Client: This site mixes greasy and aromatic side chains with amides and charges, mostly on helices. How does a binder cover the nonpolar parts while giving the polar groups partners? The target is an aminoglycoside 6-adenylyltransferase from Paenibacillus, and the binder is a 91-residue minibinder.

Target sequence: MLLDKTGNGHLIIPQTTTTPLTPPISETAFLQVVNMYCFASLYVAKQILRHDMWVAKQRDTDCKQLLLQMIEWHAKALHGADYDTWHAEKFLNEWAEQEIVADLKKSFGEYDPHHSWAALIVSFELFNRLSLEVAAKYKYTFPGDLFSHIQTWLEEQYDKHR

Starting binder: MSKALQALAELKRIAREEGLDELEKIVEKVESFVSAKEAGIEDIDNEDILNLINESALSLVKVEIKEDPPSEEISKAFIILNKIAEEVASQ

Predicted structure:
């Protein structure tokens, strides 16, 4: 998928990062998903700031696909490569860790800026934590500065708009 | 020119056109490392190239944070950066 040329500012996630089959994790694939999630989360935040809630929720769907990929990699890091994740999206509440499911419930928010901010922060913190645990398991370089920089900005914007 | 070097040239063009001096410098280092590795001149570790790609991603995020509305050219640069990572890993 390519960037939308109409200038609508849609973030298009390349299909190579969301292939129909569960791709094996590699350090390159891990970093691609991390980088895409971090960038997409900034886009969602900016739409919330503009009160463009339909677009914010559409782009949050892109974030959720990347989060789902990380949840699946995390589950396989924890339980082994042969752990059945049912093509990731099916039966997630059963194969994912219960604390992940609990956080995920809080990550969708309501159709308004205030609840969407809170939900975005929950989503970002969950993705950050899972990414750290996955990187630790496979001894990948973890881009902590990327996460810190975005998290600081999100928190500043949240405080500014209380 | 390899696919990786072609993508790096496009990313460098965007960095120049958008006035992204920090990104341009990092991309030039990536070009140098990829060229040397492809030519067999140096035994360049892929981890060193991936670290530079991560520096590029951080540089792009620092710029995008300041953009309102979100920048199409910065988004395009980010997509190209991920393609570079993919092409380097396939070598």
């Amino acid at each position: 998928m390519l960037l939308d040329k109409t200038g609508n500012g849609h973030l298009i996630i390349p299909q190579t990062t969301t292939t129909p089959l569960t791709p094996p994790i590699s350090e390159t694939a891990f970093l691609q998903v991390v980088n895409m999630y971090c960038f997409a989360s900034l886009y969602v935040a900016k739409q919330i700031l503009r009160h463009d809630m339909w677009v914010a929720k559409q782009r949050d769907t892109d974030c959720k696909q990347l989060l789902l990929q990380m949840i699946e990699w995390h589950a396989k890091a924890l339980h082994g490569a042969d752990y059945d994740t049912w093509h990731a999206e099916k039966f997630l509440n059963e194969w994912a860790e219960q604390e992940i499911v609990a956080d995920l419930k809080k990550s969708f928010g309501e159709y308004d800026p205030h609840h969407s901010w809170a939900a975005l922060i929950v989503s970002f913190e969950l993705f950050n934590r899972l990414s750290l645990e996955v990187a630790a398991k496979y001894k990948y370089t973890f881009p902590g500065d990327l996460f810190s920089h975005i998290q600081t900005w999100l928190e500043e914007q949240y405080d500014k708009h209380r | 020119m390899s696919k990786a070097l072609q993508a790096l040239a496009e990313l460098k063009r965007i960095a120049r056109e958008e006035g992204l001096d920090e990104l341009e410098k990092i991309v030039e280092k990536v070009e140098s490392f990829v060229s040397a590795k492809e030519a067999g001149i140096e035994d360049i570790d892929n981890e060193d190239i991936l670290n530079l790609i991560n520096e590029s991603a951080l540089s792009l995020v620092k710029v995008e944070i300041k953009e309102d509305p979100p920048s199409e050219e910065i988004s395009k640069a980010f997509i190209i950066l991920n393609k570079i990572a993919e092409e380097v890993a396939s070598q």

Consultant: Structures and outcomes here are all computed, not measured, with each effect reflecting how a predicted interface is rated. The binder starts with its third and fourth helices against the target. Leu58, Val61 and Ile65 meet the patch formed by the target's Leu42, Leu146, Ile150 and Trp153. Binder Phe78 lies against target Phe39, and binder Glu64 pairs with target Lys46. Each variant is compared with the reference, the best design so far.

Client: What does Val61→Tyr/Asp68→Ala/Ala89→His do?

Consultant: It ranks far worse, and no reliable pose emerges. In the reference, binder Val61 nestles against target Leu42, Leu146 and Ile150, while Asp68 grazes target Arg50 and Ala89 rests on target Thr28. Tyrosine may be too bulky for that patch, but any of the edits could contribute.

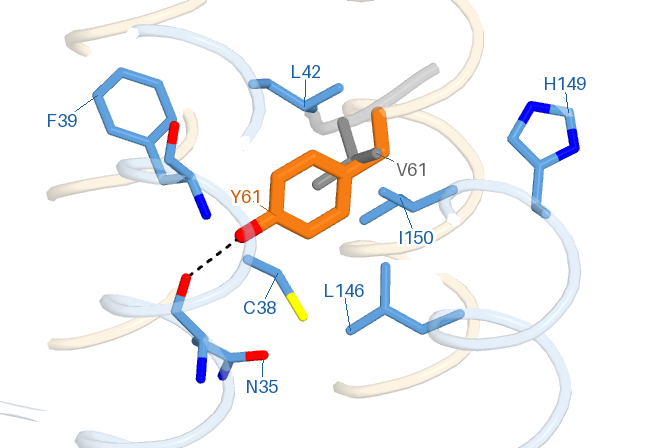
Val61→Tyr near target Leu42, Leu146 and Ile150, with the old side chain gray, the new one orange and target residues blue. Dashes in these pictures mark polar contacts in a single prediction; the text follows the consensus of the predictions, so the two can differ.

Client: And Val61→Ala alone?

Consultant: The modelled interaction gets weaker. Alanine still touches target Ile150 but no longer reaches Leu42 or Leu146. Valine's two methyl branches probably fill space that alanine leaves empty.

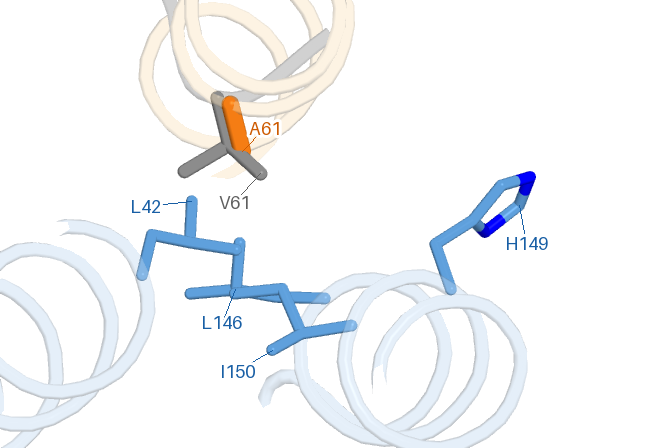
Val61→Ala beside target Leu42, Leu146 and Ile150.

Client: How does Phe78→His fare?

Consultant: It is predicted to weaken binding. On the fourth helix, histidine keeps phenylalanine's contacts with target Asn35 and Phe39, adds Met36 and hydrogen-bonds to the Asn35 backbone. The extra bond may not repay the cost of taking a polar ring out of water and placing it among greasy neighbors.

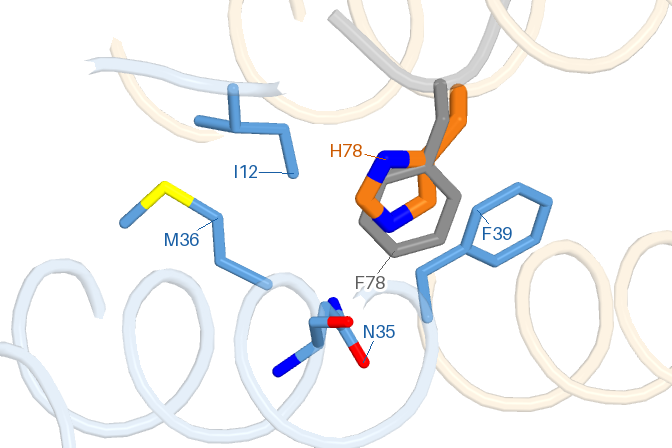
Phe78→His with target Asn35, Met36 and Phe39.

Client: What about Glu64→Asn/Asp68→Val/Ala89→Val?

Consultant: That ranks worse. Binder Asn64 still hydrogen-bonds to target Lys46, but the salt bridge and the contact with target Phe39 are gone. Val68 now leans on that lysine, and Val89 stays on target Thr28. Shortening and neutralizing position 64 is a plausible cause, though it is not isolated.

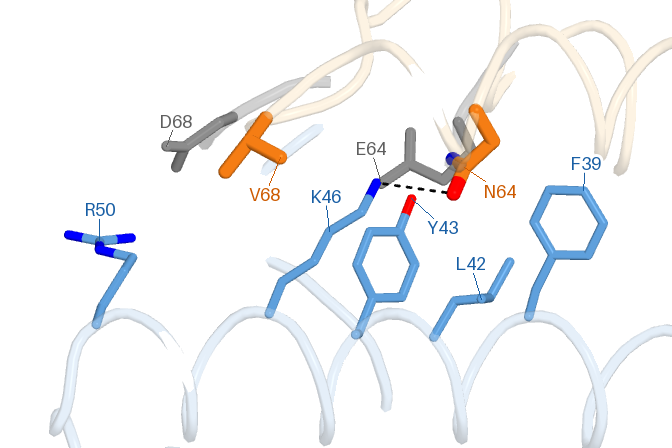
Glu64→Asn and Asp68→Val near target Phe39, Lys46 and Arg50.

Client: What happens with Lys62→Gln/Asn82→Leu?

Consultant: The modelled interaction gets much stronger, and this becomes the reference. The binder shifts its pose. Position 62 loses its contact with target His149, and position 82 leaves target Gln32 to lie against the target's Asp62. Binder Glu47 and Asn54 gain hydrogen bonds to target Thr28 and the Gln32 backbone, respectively. The gain may come from this overall reseating, so neither edit gets sole credit.

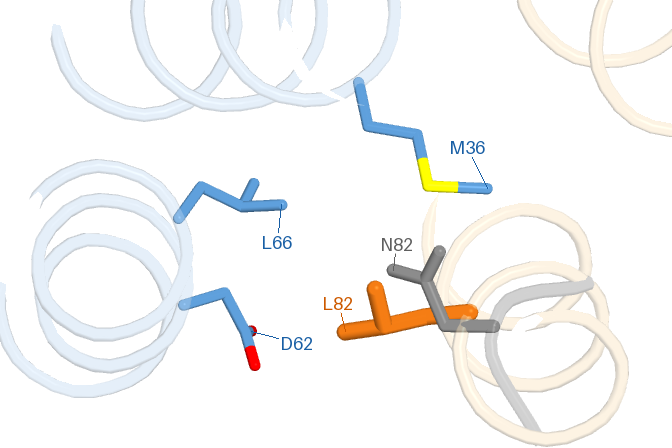
Asn82→Leu near target Met36, Asp62 and Leu66, with the earlier binder overlaid on the variant's pose.

Client: From there, what does Asn46→Asp do?

Consultant: It ranks much worse. This third-helix position has no steady target contact in either form, so direct contacts don't explain the result. Elsewhere, binder Asn54 lets go of target Gln32. An added negative charge beside the binder's Glu47 might unsettle the region, but that is a guess.

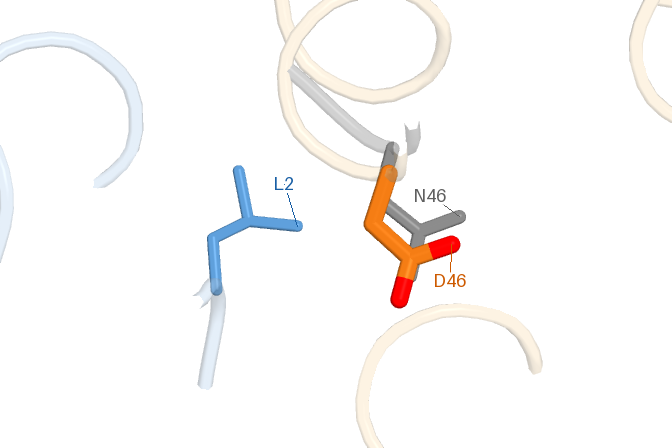
Asn46→Asp with target Leu2.

Client: And Asn51→Asp/Glu64→Gln/Ile79→Thr?

Consultant: The predicted interaction is far weaker, with no dependable placement of the binder. In the reference, Asn51 hydrogen-bonds to target Thr28, Glu64 forms its salt bridge with target Lys46, and Ile79 lies against target Arg59. Glutamine cannot make that salt bridge, but all three contacts are altered at once.

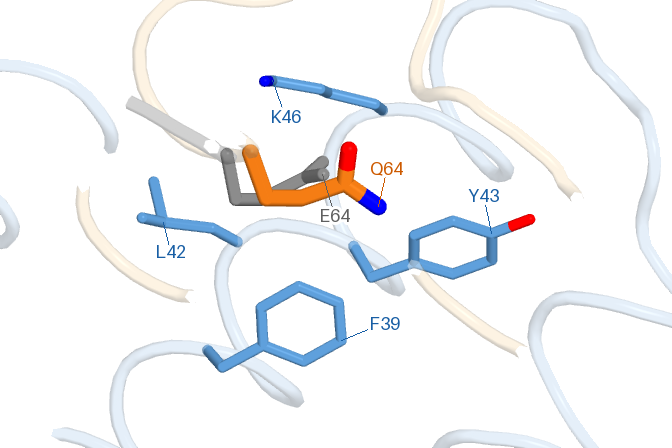
Glu64→Gln near target Phe39, Tyr43 and Lys46, with the variant overlaid on the reference pose.

Client: How about Ile53→Met/Val61→Phe/Ala89→Trp?

Consultant: This ranks far worse, and its pose is uncertain. In the reference, binder Ile53 touches target Gln32, Val61 sits against target Asn35 and Phe39, and Ala89 has no lasting contact. A ring at 61 could crowd the interface, as suspected for tyrosine, though here too it comes with other edits.

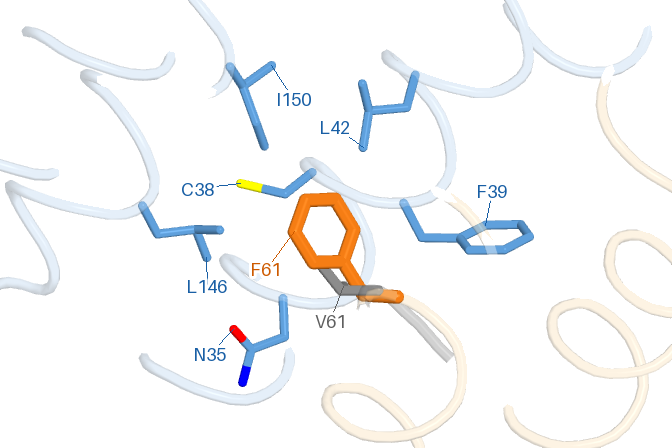
Val61→Phe near target Asn35, Phe39 and Leu42, with the variant overlaid on the reference pose.

Client: What of Ile53→Met/Glu67→Asp?

Consultant: The pair is predicted to weaken binding sharply, leaving no trustworthy pose. Methionine puts a longer, more flexible chain where binder Ile53 meets target Gln32. Glu67, in the loop between the contacting helices, has a backbone hydrogen bond with target Lys46, which aspartate could keep in principle. These contacts offer no clear explanation.

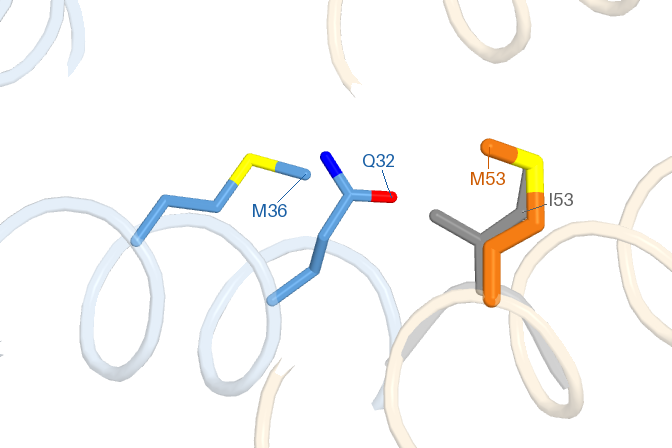
Ile53→Met beside target Gln32 and Met36, with the variant overlaid on the reference pose.

Client: What is the outcome for Asn51→Lys/Glu72→Met/Phe78→Tyr?

Consultant: It ranks far below the reference and has no convincing pose. Binder Glu72 only brushes target Tyr43, but Asn51 bonds to target Thr28, and Phe78 is surrounded by target Met36, Phe39, Ala40, Arg59 and Asp62. Tyrosine's hydroxyl may fit poorly there, or lysine may disrupt the threonine contact.

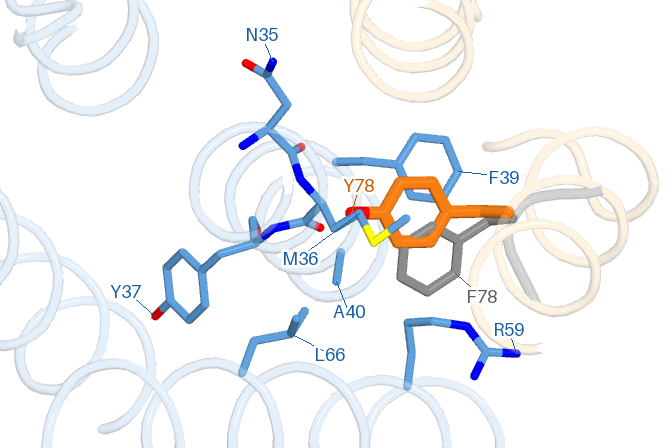
Phe78→Tyr among target Met36, Phe39, Ala40 and Arg59, with the variant overlaid on the reference pose.

Client: And Glu64→Gln/Leu82→Asn?

Consultant: The modelled interaction gets much weaker. The pose shifts, and binder Asn82 regains a backbone hydrogen bond with target Gln32. Gln64 keeps touching target Phe39 and Leu42 but loses the Lys46 salt bridge. Since glutamine is nearly glutamate's shape, charge is a reasonable suspect, although position 82 changes too.

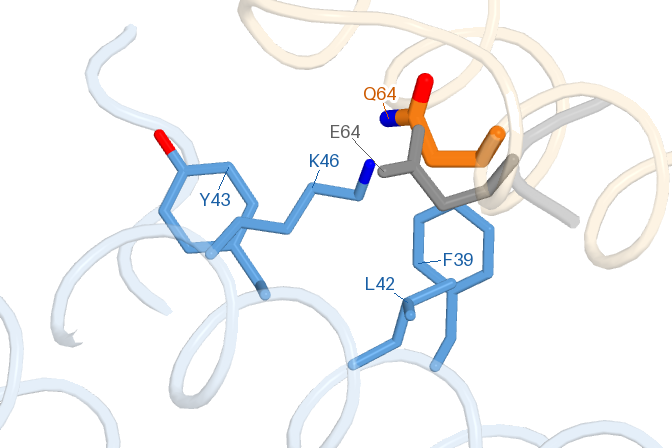
Glu64→Gln beside target Phe39, Leu42, Tyr43 and Lys46.

Client: What does Asn54→Arg/Phe78→Leu/Leu82→Asn give?

Consultant: It is predicted to strengthen binding and becomes the reference, again with a shifted pose. Binder Arg54 gives up asparagine's hydrogen bonds to target Gln32 and Asn35, forms a salt bridge with Glu27, and lies along Leu31 and Thr141. Leu78 fits against target Asn35, Met36 and Phe39, while Asn82 takes over hydrogen bonding to Gln32 and Asn35.

Charge meets charge, and amide meets amides, which may explain the gain, though no edit is isolated. Asn82 is evidently tolerable here, adding to the suspicion of Gln64 in the previous variant.

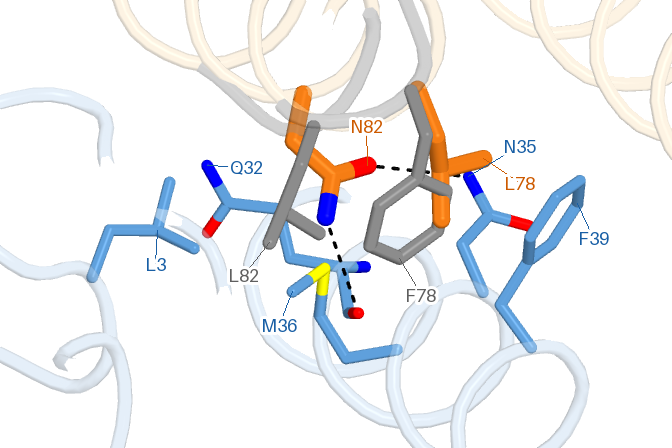
Phe78→Leu and Leu82→Asn near target Gln32, Asn35, Met36 and Phe39, with the earlier binder overlaid on the variant's pose.

Client: How does Leu50→Tyr/Leu60→Phe/Val61→Ile do?

Consultant: It ranks much worse, and the prediction settles on no credible pose. In the reference, binder Leu50 covers target Glu27 and Leu31, Leu60 touches target Phe39, and Val61 meets target Phe39, Leu146 and Ile150. Every edit adds bulk, so crowding is plausible, but its location is unclear.

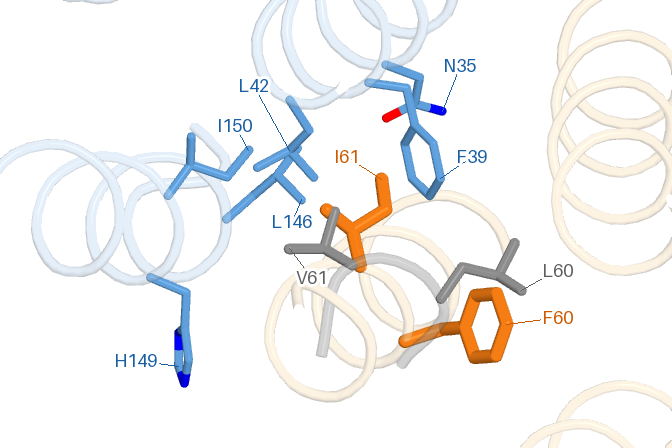
Val61→Ile and Leu60→Phe near target Phe39, Leu146 and Ile150, with the variant overlaid on the reference pose.

Client: What about Gln62→Lys?

Consultant: The modelled interaction gets stronger, and the edit is carried forward. In the current pose, binder Gln62 touches and hydrogen-bonds to target His149, whereas lysine keeps only the packing. The contacts alone don't account for the gain. Lysine's long chain may suit the ring, or its charge may suit the target's nearby Asp145.

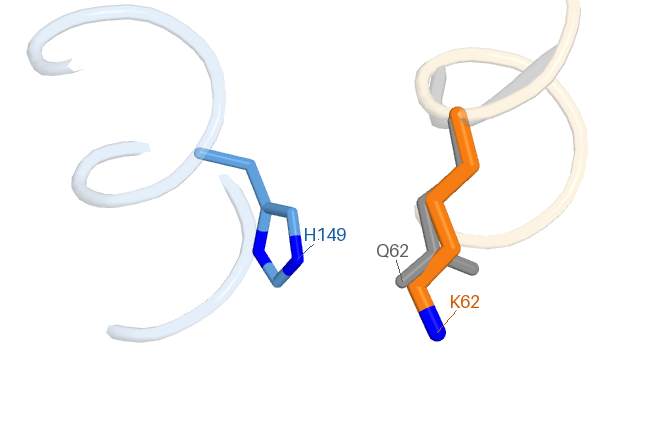
Gln62→Lys beside target His149.

Client: And Leu50→Trp?

Consultant: It ranks about the same, so the reference keeps leucine. Tryptophan lies against the same target residues, Glu27 and Leu31. This third-helix position seems to have room for a large ring but gains nothing from it.

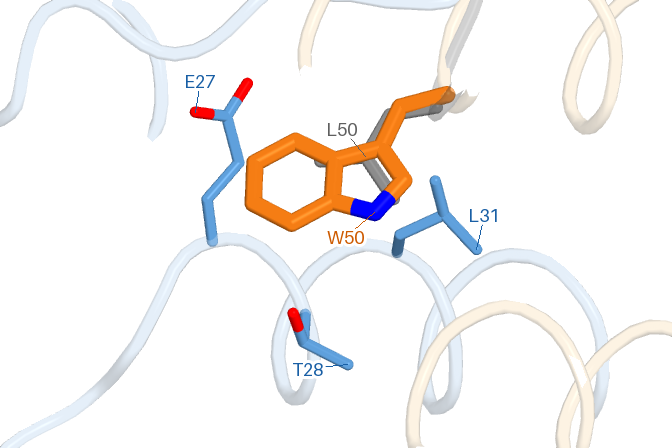
Leu50→Trp with target Glu27, Thr28 and Leu31.

Client: What does Leu50→Gln do?

Consultant: It is predicted to weaken binding greatly. Glutamine only skims target Thr28 and Leu31. Binder Ile53 also loses target Leu31, and even the distant Val61 loses target Leu42. Taken with tryptophan, this suggests that position 50 needs nonpolar surface more than a particular shape.

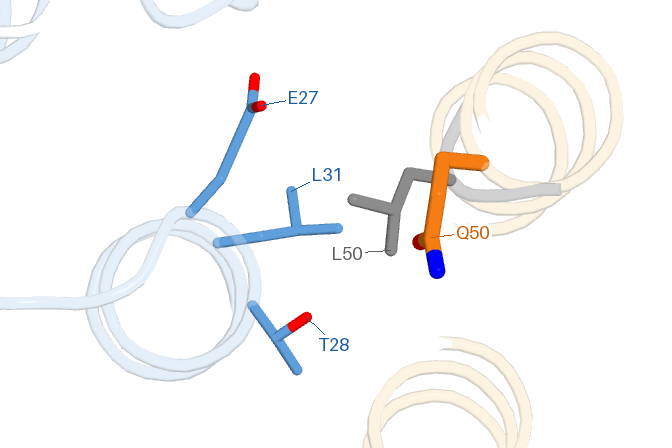
Leu50→Gln with target Glu27, Thr28 and Leu31.

Client: Which design ranks best overall?

Consultant: The reference that took Gln62→Lys. It ranks far better than the start and has a confidently predicted interface. Because positions 62 and 82 return to their original residues, its net change is just Asn54→Arg/Phe78→Leu.

Final binder: MSKALQALAELKRIAREEGLDELEKIVEKVESFVSAKEAGIEDIDNEDILNLIRESALSLVKVEIKEDPPSEEISKALIILNKIAEEVASQ

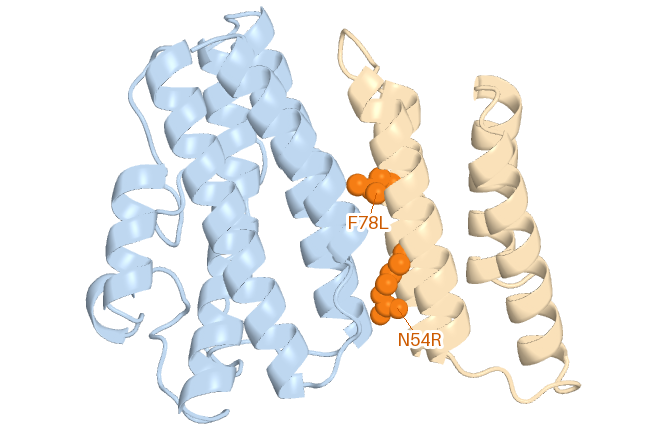
The whole final complex, with the target pale blue, the binder pale orange and side chains that differ from the start as orange spheres.

Client: So what does this target want from a binder?

Consultant: The predictions favor nonpolar packing flanked by matched polar partners. On the binder's third helix, Leu58, Val61 and Ile65 cover the patch around target Leu42, Leu146, Ile150 and Trp153. Valine suits position 61: alanine ranks worse, and larger residues appear only in combinations that rank far worse. Position 50 favors leucine or tryptophan against target Leu31. On the fourth helix, position 78 favors a greasy side chain against target Met36 and Phe39, leucine in the best design.

Around that core, the best design sets Arg54 against target Glu27, Glu64 against target Lys46, Lys62 against target His149, and Asn82 against target Gln32 and Asn35. Of these, only Lys62 is supported by a single-edit comparison.

The predictions argue against glutamine at binder position 50, histidine at 78 and aspartate at 46, and less directly against neutralizing Glu64. They also discourage chasing hydrogen bonds for their own sake, since His78 and Gln62 each make one that their better-ranked alternatives lack.